Nanobody mutations at the surface of a Psychrobacter helix-turn-helix regulator

The binder covers several helices and a short loop of a helix-turn-helix transcriptional regulator from Psychrobacter, a surface that mixes hydrophobic and charged side chains. All structures and outcomes are computed, with each variant judged on its predicted interface and not by experiment.

Target sequence: MSNSSSIQSVHLKRIEHYVYLHLENPALTPAMVAAACHISVRYLHKLFAELPYSFSEWVKELRLKQANHILKTKSYVTIDEVAHRVGYGDQGYFSRIYKQHFGYTPRDTPSTSTSTSTSTSTR

Starting nanobody (VHH): QVQLVESGGGLVQAGGSLRLSCAASGATFFDMVMTWFRQAPGKEREFVAAVAGSGRRRTYLPSVKGRFTISRDNAKNTVYLQMSSLKPEDTAVYYCGGASIFSLNYRSQADYWGQGTQVTVSS

Predicted starting complex, target first:
């Protein structure tokens, strides 16, 4: 039995939890997460060396995924509001990386709204 | 609910190549870290490779690094494992796995598993 794999799993779960709760914070850094999880920055980077993304890439993907979900499901949010809710203070930057990631702008995000209105009688 | 179906396994001579495929259906493929695991008879299942939704960064079991390449085609909801320079030690049932990008423990766990495909490398 290896204690290091159990210890790694505990630390990875703490990192998951902290980042999820603090995703809105544009100042979220490896140092902040490491401090909150009671590990060194060096150990946090070691954990991420075994993963298919860096810490910064992981946070970026989480933020973009959350923004995409909000934009697909909510009709009354502005692009600026979405950007801030997922931790971006600059809407212009957010829109560029969003398009880079999804292939469409935040404005052009396909809605998950139903198409049941097509069966509604005309007025 | 996600369904994963592997294909491409078979018998090959040492030094040969195979390409495994894993087709995913039923859920947002882009939101998952896709993995390959393998299990030889009488051995524990072991992590082989992973790729995140961006497809940009990949991680590998050290003994297969340089010989195996994981990739994903998000348009086809398919992940691949290109295996080259195969050795008898690579003989195993290969499993496709999928886990939420929020989970950092995908090297030992998956939320979804395929049925597996047999790879046999003869000397």

Numbering is sequential along each chain, not by an antibody scheme, and all mutations are in the binder. Initially, CDR1 lies against target K65 and H101, and CDR2 against the target's P52–S54 loop and E61. CDR3 reaches from target S9 and E16 across W58 to E50. Each variant is built on and compared with the parent sequence, the best design so far.

With A52F in CDR2 and L104M in CDR3, computed binding goes down. In the parent, binder A52 touches target Y53, while binder L104 nestles among target L12, I15, F48, Y53 and W58 and forms a backbone hydrogen bond to E16. The variant cannot be placed reliably, so crowding by phenylalanine or a poorer fit of methionine is only conjecture.

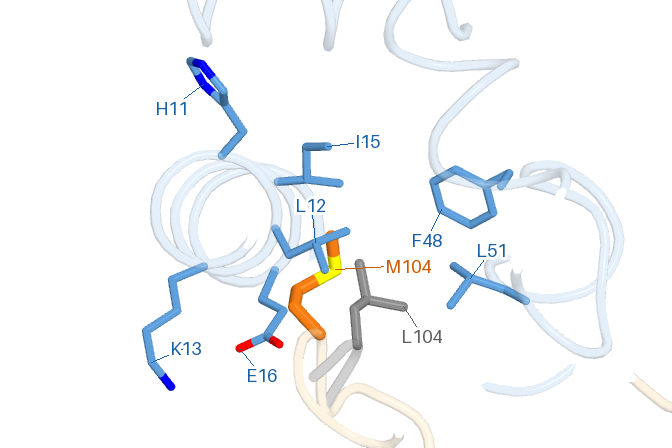
L104M laid onto the parent's pose, with the old side chain gray, the new one orange, and target residues including L12, I15, E16 and F48 blue. The close-ups each come from a single predicted structure, whose polar contacts are dashed; some don't hold up in repeat predictions, and the text doesn't count them.

The CDR3 pair F102M and R107Y ranks about level with the parent. It replaces a ring lying against target Y20 and L62 and an arginine salt-bridged to target E50. The modelled pose is too uncertain to show what takes their place, and the parent is kept.

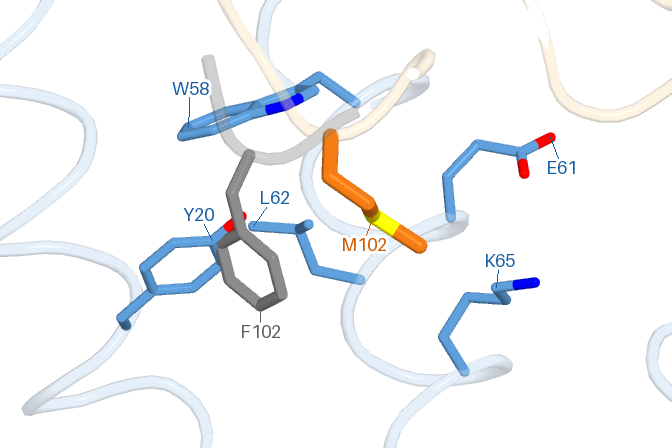
F102M near target Y20, W58 and L62.

S100D in CDR3 sends computed binding sharply up. The serine has no stable partner, whereas the aspartate forms a salt bridge with target K65, against which binder I101 no longer packs. Pairing the lysine with an opposite charge probably explains the gain from this single mutation. The variant becomes the parent sequence.

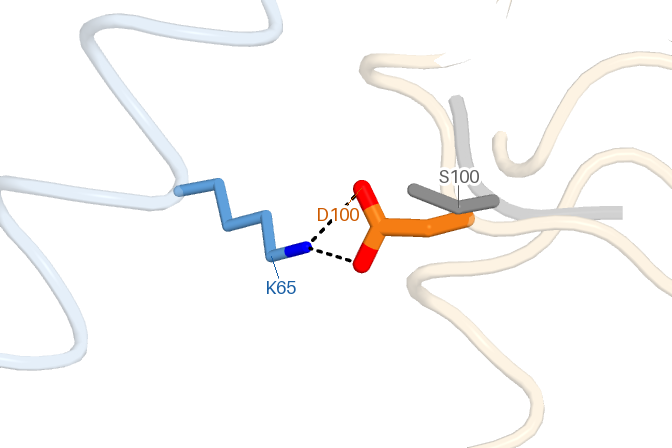
S100D beside target K65.

Combining F102Q and N105Q in CDR3 makes no real difference to the prediction. Binder Q102 keeps the contacts with target Y20 and L62. Binder Q105 still hydrogen bonds to target S9, now to its backbone too, and touches K13 instead of L12. Binder F30 loses contact with target H101. The substitutions appear tolerated, but neither is retained.

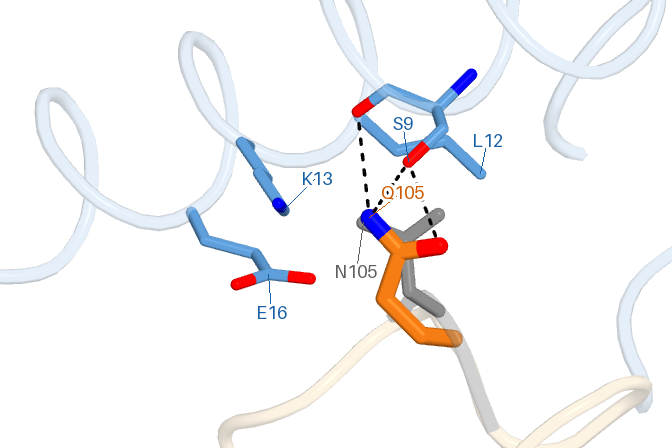
N105Q with target S9, L12 and K13.

F30H in CDR1 also ranks alongside the parent. The phenylalanine touches target H101 and F102, while the smaller, more polar histidine touches only the latter, and binder T59 gains contact with target E50. Phenylalanine stays, although it seems dispensable here.

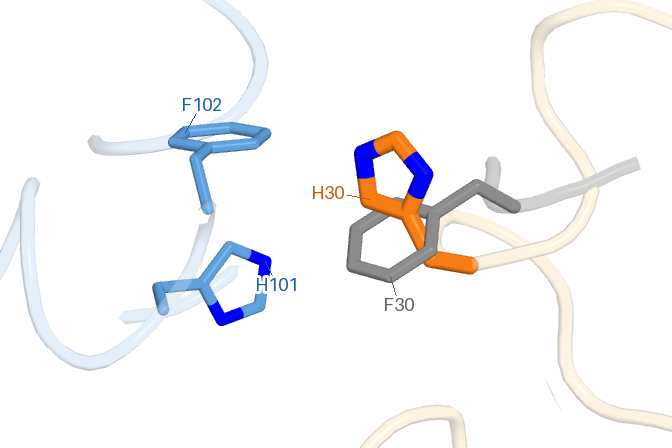
F30H beside target H101 and F102.

After V33T in CDR1, computed binding is essentially unchanged. Valine rests on target Y53, whereas the similarly shaped threonine only grazes it and P52. That hydrophobic contact appears to matter little in this setting, and the parent stands.

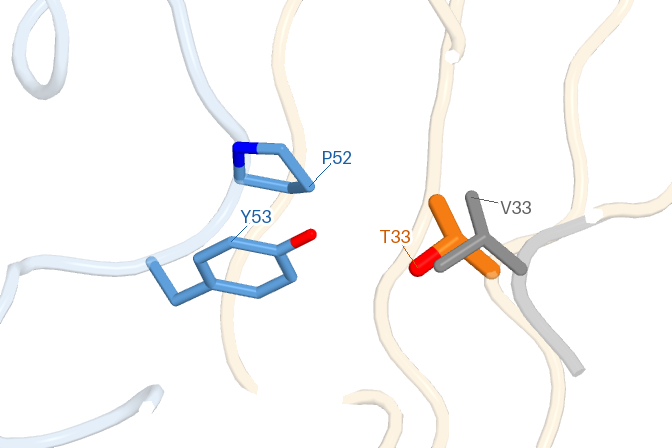
V33T next to target P52 and Y53.

A variant carrying F30P and D31E in CDR1 and I101L and Y106P in CDR3 comes out far behind in the prediction. Binder E31 and L101 preserve their predecessors' contacts. Binder P30, however, loses target H101 and F102, and binder P106 keeps target L51 but loses P52. The hydrogen bond from binder N105 to target S9 also disappears. The prolines remove aromatic surface and constrain the backbone, making them plausible causes, though neither is tested alone.

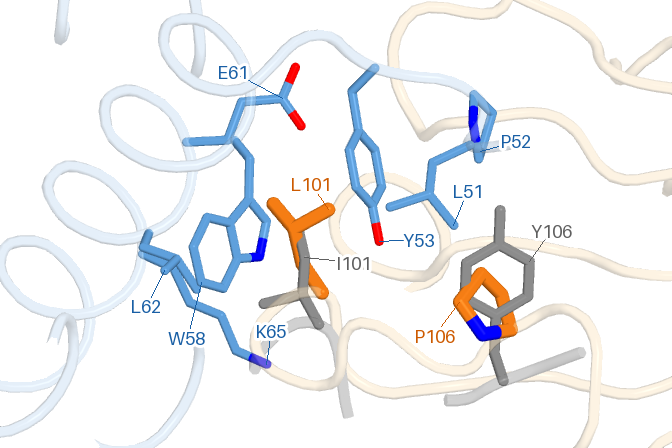
I101L and Y106P with target L51, P52, Y53, W58 and E61.

F30R together with Y106F ranks higher. In place of purely packing contacts, binder R30 forms a salt bridge with target E61 and a hydrogen bond to H101. Binder F106 covers target L51 and P52 as the tyrosine does, suggesting that the hydroxyl is unnecessary, and binder T59 and R107 gain packing against target E50. The new polar contacts may help, but the two mutations are not separated. Both are carried forward.

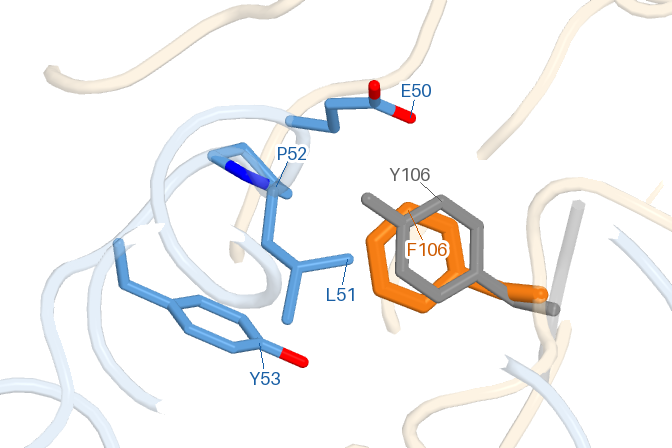
Y106F at the target loop around L51 and P52.

Computed binding goes up with I101V and F102S in CDR3. Valine preserves the isoleucine's contacts with target Y53 and E61 and its backbone hydrogen bond to W58. Serine gives up the ring's packing on target E16, Y20 and L62 and makes only glancing contact. These changes do not explain the gain, but the variant is the new parent sequence.

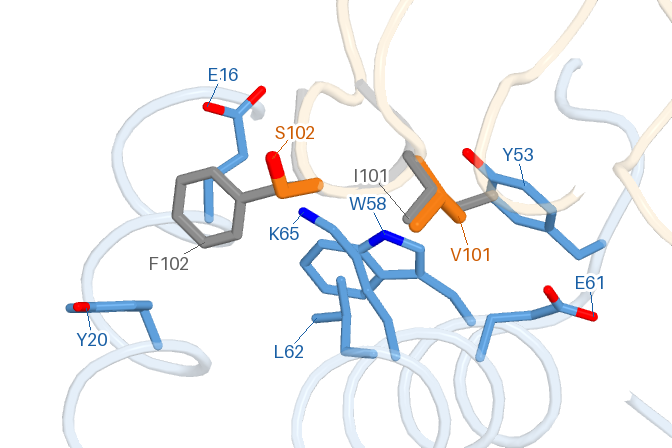
I101V and F102S among target E16, Y20, Y53, W58 and L62.

Introducing A50L, A52M and R58K in CDR2 with S102R in CDR3 drives computed binding steeply down. Binder L50 presses on target P52, which the alanine only brushes, and binder M52 extends beyond P52 and Y53 to target E61. Binder K58 has no lasting contact, and binder R102 reaches target Y20 and L62. Meanwhile, binder R30 loses both target E61 and H101. Extra bulk against the target loop may shift the binder, although no single mutation can be blamed.

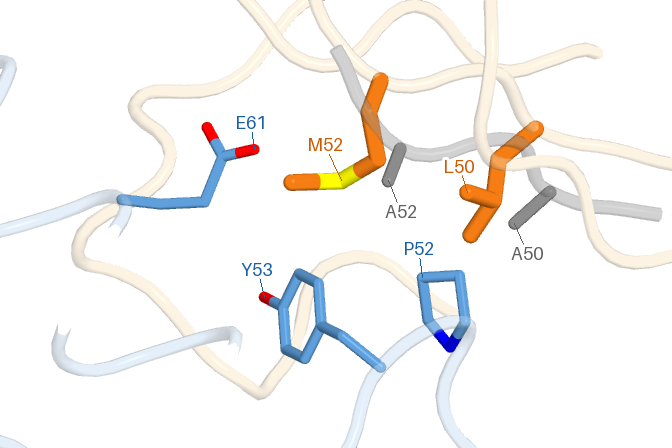
A52M and A50L facing target P52, Y53 and E61.

The set R30Q, R57Y, R58W and S102Y comes out roughly even in the prediction. Binder Q30 trades target E61 and H101 for target N68 and F102. Binder Y57 loses the arginine's salt bridge to target E57 but adds packing on E61, to which binder S54 now hydrogen bonds. Binder W58 scarcely meets the target, and binder Y102 lies on target Y20 and L62. Gains and losses may cancel, so neither arginine salt bridge looks indispensable. The parent is unchanged.

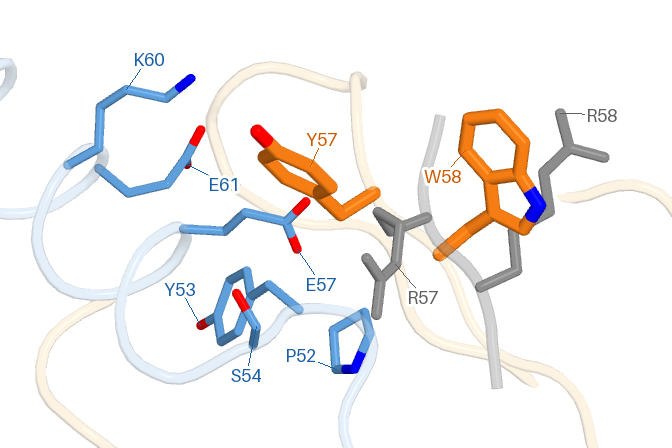
R57Y and R58W near target P52, Y53, E57 and E61.

D31F in CDR1 with S108E in CDR3 ranks lower. The aspartate touches only target K65, while the phenylalanine also covers target N68 and F102. The glutamate hydrogen bonds to target S9, where the serine has no regular partner. Binder N105, however, stops packing on target S9 and L12, so the added contacts may come at the cost of CDR3's fit.

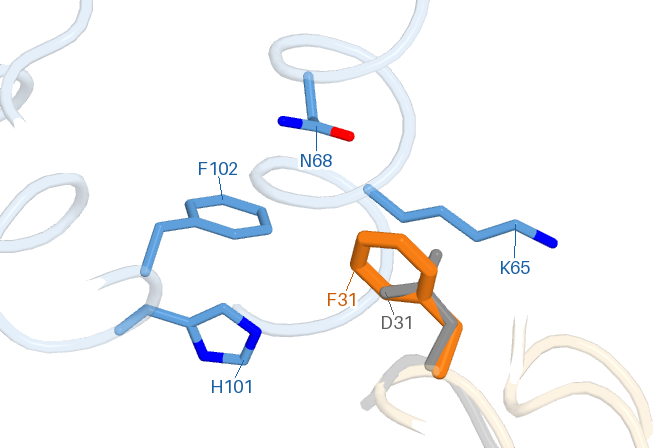
D31F with target K65, N68, H101 and F102.

With S103L and L104V in CDR3, the design falls far behind in the prediction. Binder S103 lies at the edge of the interface, whereas binder L104 fills the target's hydrophobic pocket. No dependable pose emerges. Valine may be too short for the pocket, though the added leucine could also interfere.

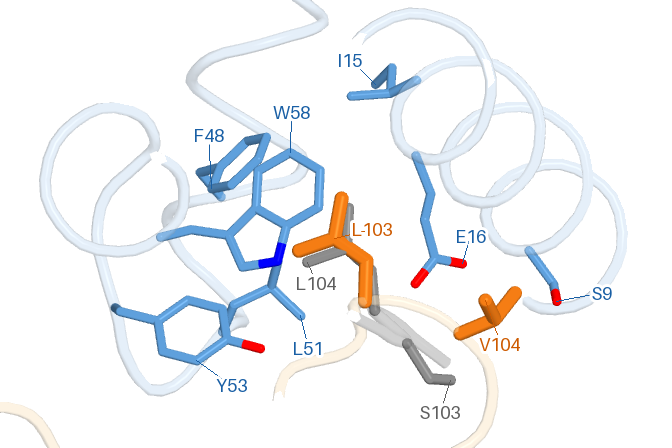
L104V and S103L near target I15, E16, F48, Y53 and W58.

D100N plus L104S ranks much lower. Asparagine lacks the charge that pairs with target K65, and serine lacks the hydrophobic bulk that meets target L12, F48 and W58. Either loss could be responsible, and the binder's position is too uncertain to distinguish them.

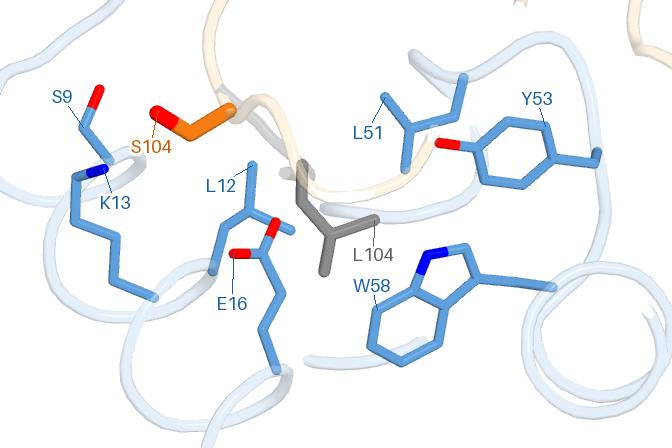
L104S near target L12, E16, L51, Y53 and W58.

The combination of D31F, V33T, R58A and S108E comes out ahead in the prediction. Binder F31 again spans target K65, N68 and F102, and binder E108 now hydrogen bonds to target S5. Binder T33 keeps the valine's packing on target Y53 and adds a hydrogen bond to it, as does the backbone of binder G53. Binder A58, like the arginine, hardly reaches target P52. Since D31F and S108E rank lower on this same parent, the reversal depends on adding V33T, R58A or both. The bonds to Y53 offer a possible reason, but V33T alone is neutral on an earlier parent, so context seems to matter. All four mutations are kept.

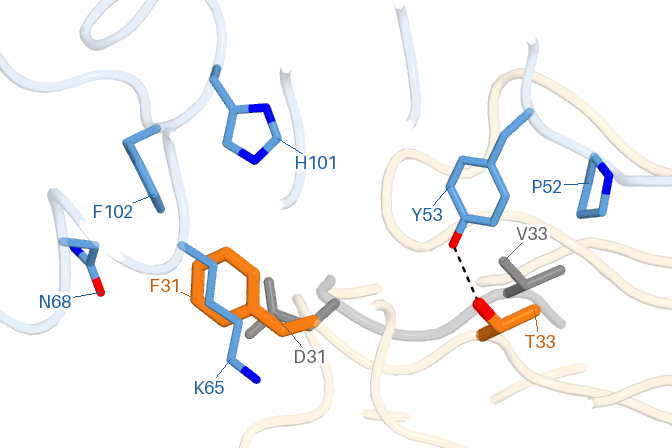
D31F and V33T with target P52, Y53, K65, N68 and F102.

This variant is the best design overall. It has a confidently modelled interface and ranks far above the start, carrying F30R, D31F, V33T, R58A, S100D, I101V, F102S, Y106F and S108E. Its R30 still touches target H101 but no longer forms the salt bridge with E61.

Final sequence: QVQLVESGGGLVQAGGSLRLSCAASGATFRFMTMTWFRQAPGKEREFVAAVAGSGRRATYLPSVKGRFTISRDNAKNTVYLQMSSLKPEDTAVYYCGGADVSSLNFREQADYWGQGTQVTVSS

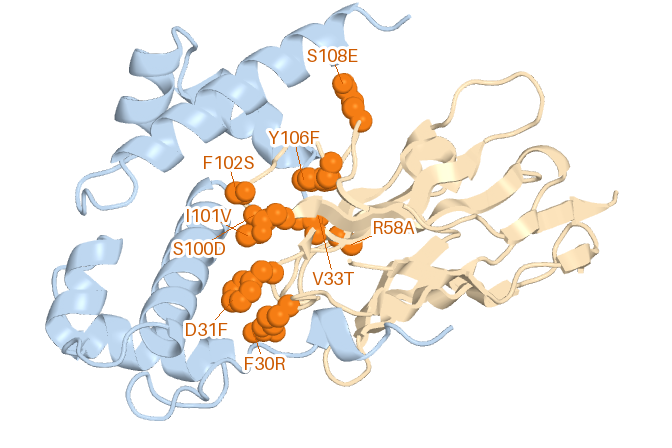
The final complex, with the target pale blue, the binder pale orange and side chains that differ from the start as orange spheres.

On this target, the predictions most clearly favor an aspartate at binder position 100, opposite target K65. They also favor leucine at binder 104, in the pocket formed by target L12, F48, L51 and W58; every variant replacing it ranks lower, though each carries a second mutation. The preferred design covers the target's L51–Y53 loop with alanine at binder 52, threonine at 33 and 59, and an aromatic ring at 106. A compact hydrophobic residue at binder 101 lies on target Y53 and bonds through its backbone to W58. Binder 30 and 102 accept varied side chains, while phenylalanine at 31 and glutamate at 108 are favored only in combination with other changes. The predictions argue against enlarging binder 50 and 52, placing prolines at 30 and 106, or giving up D100 and L104, although these cautions all rest on combined mutations.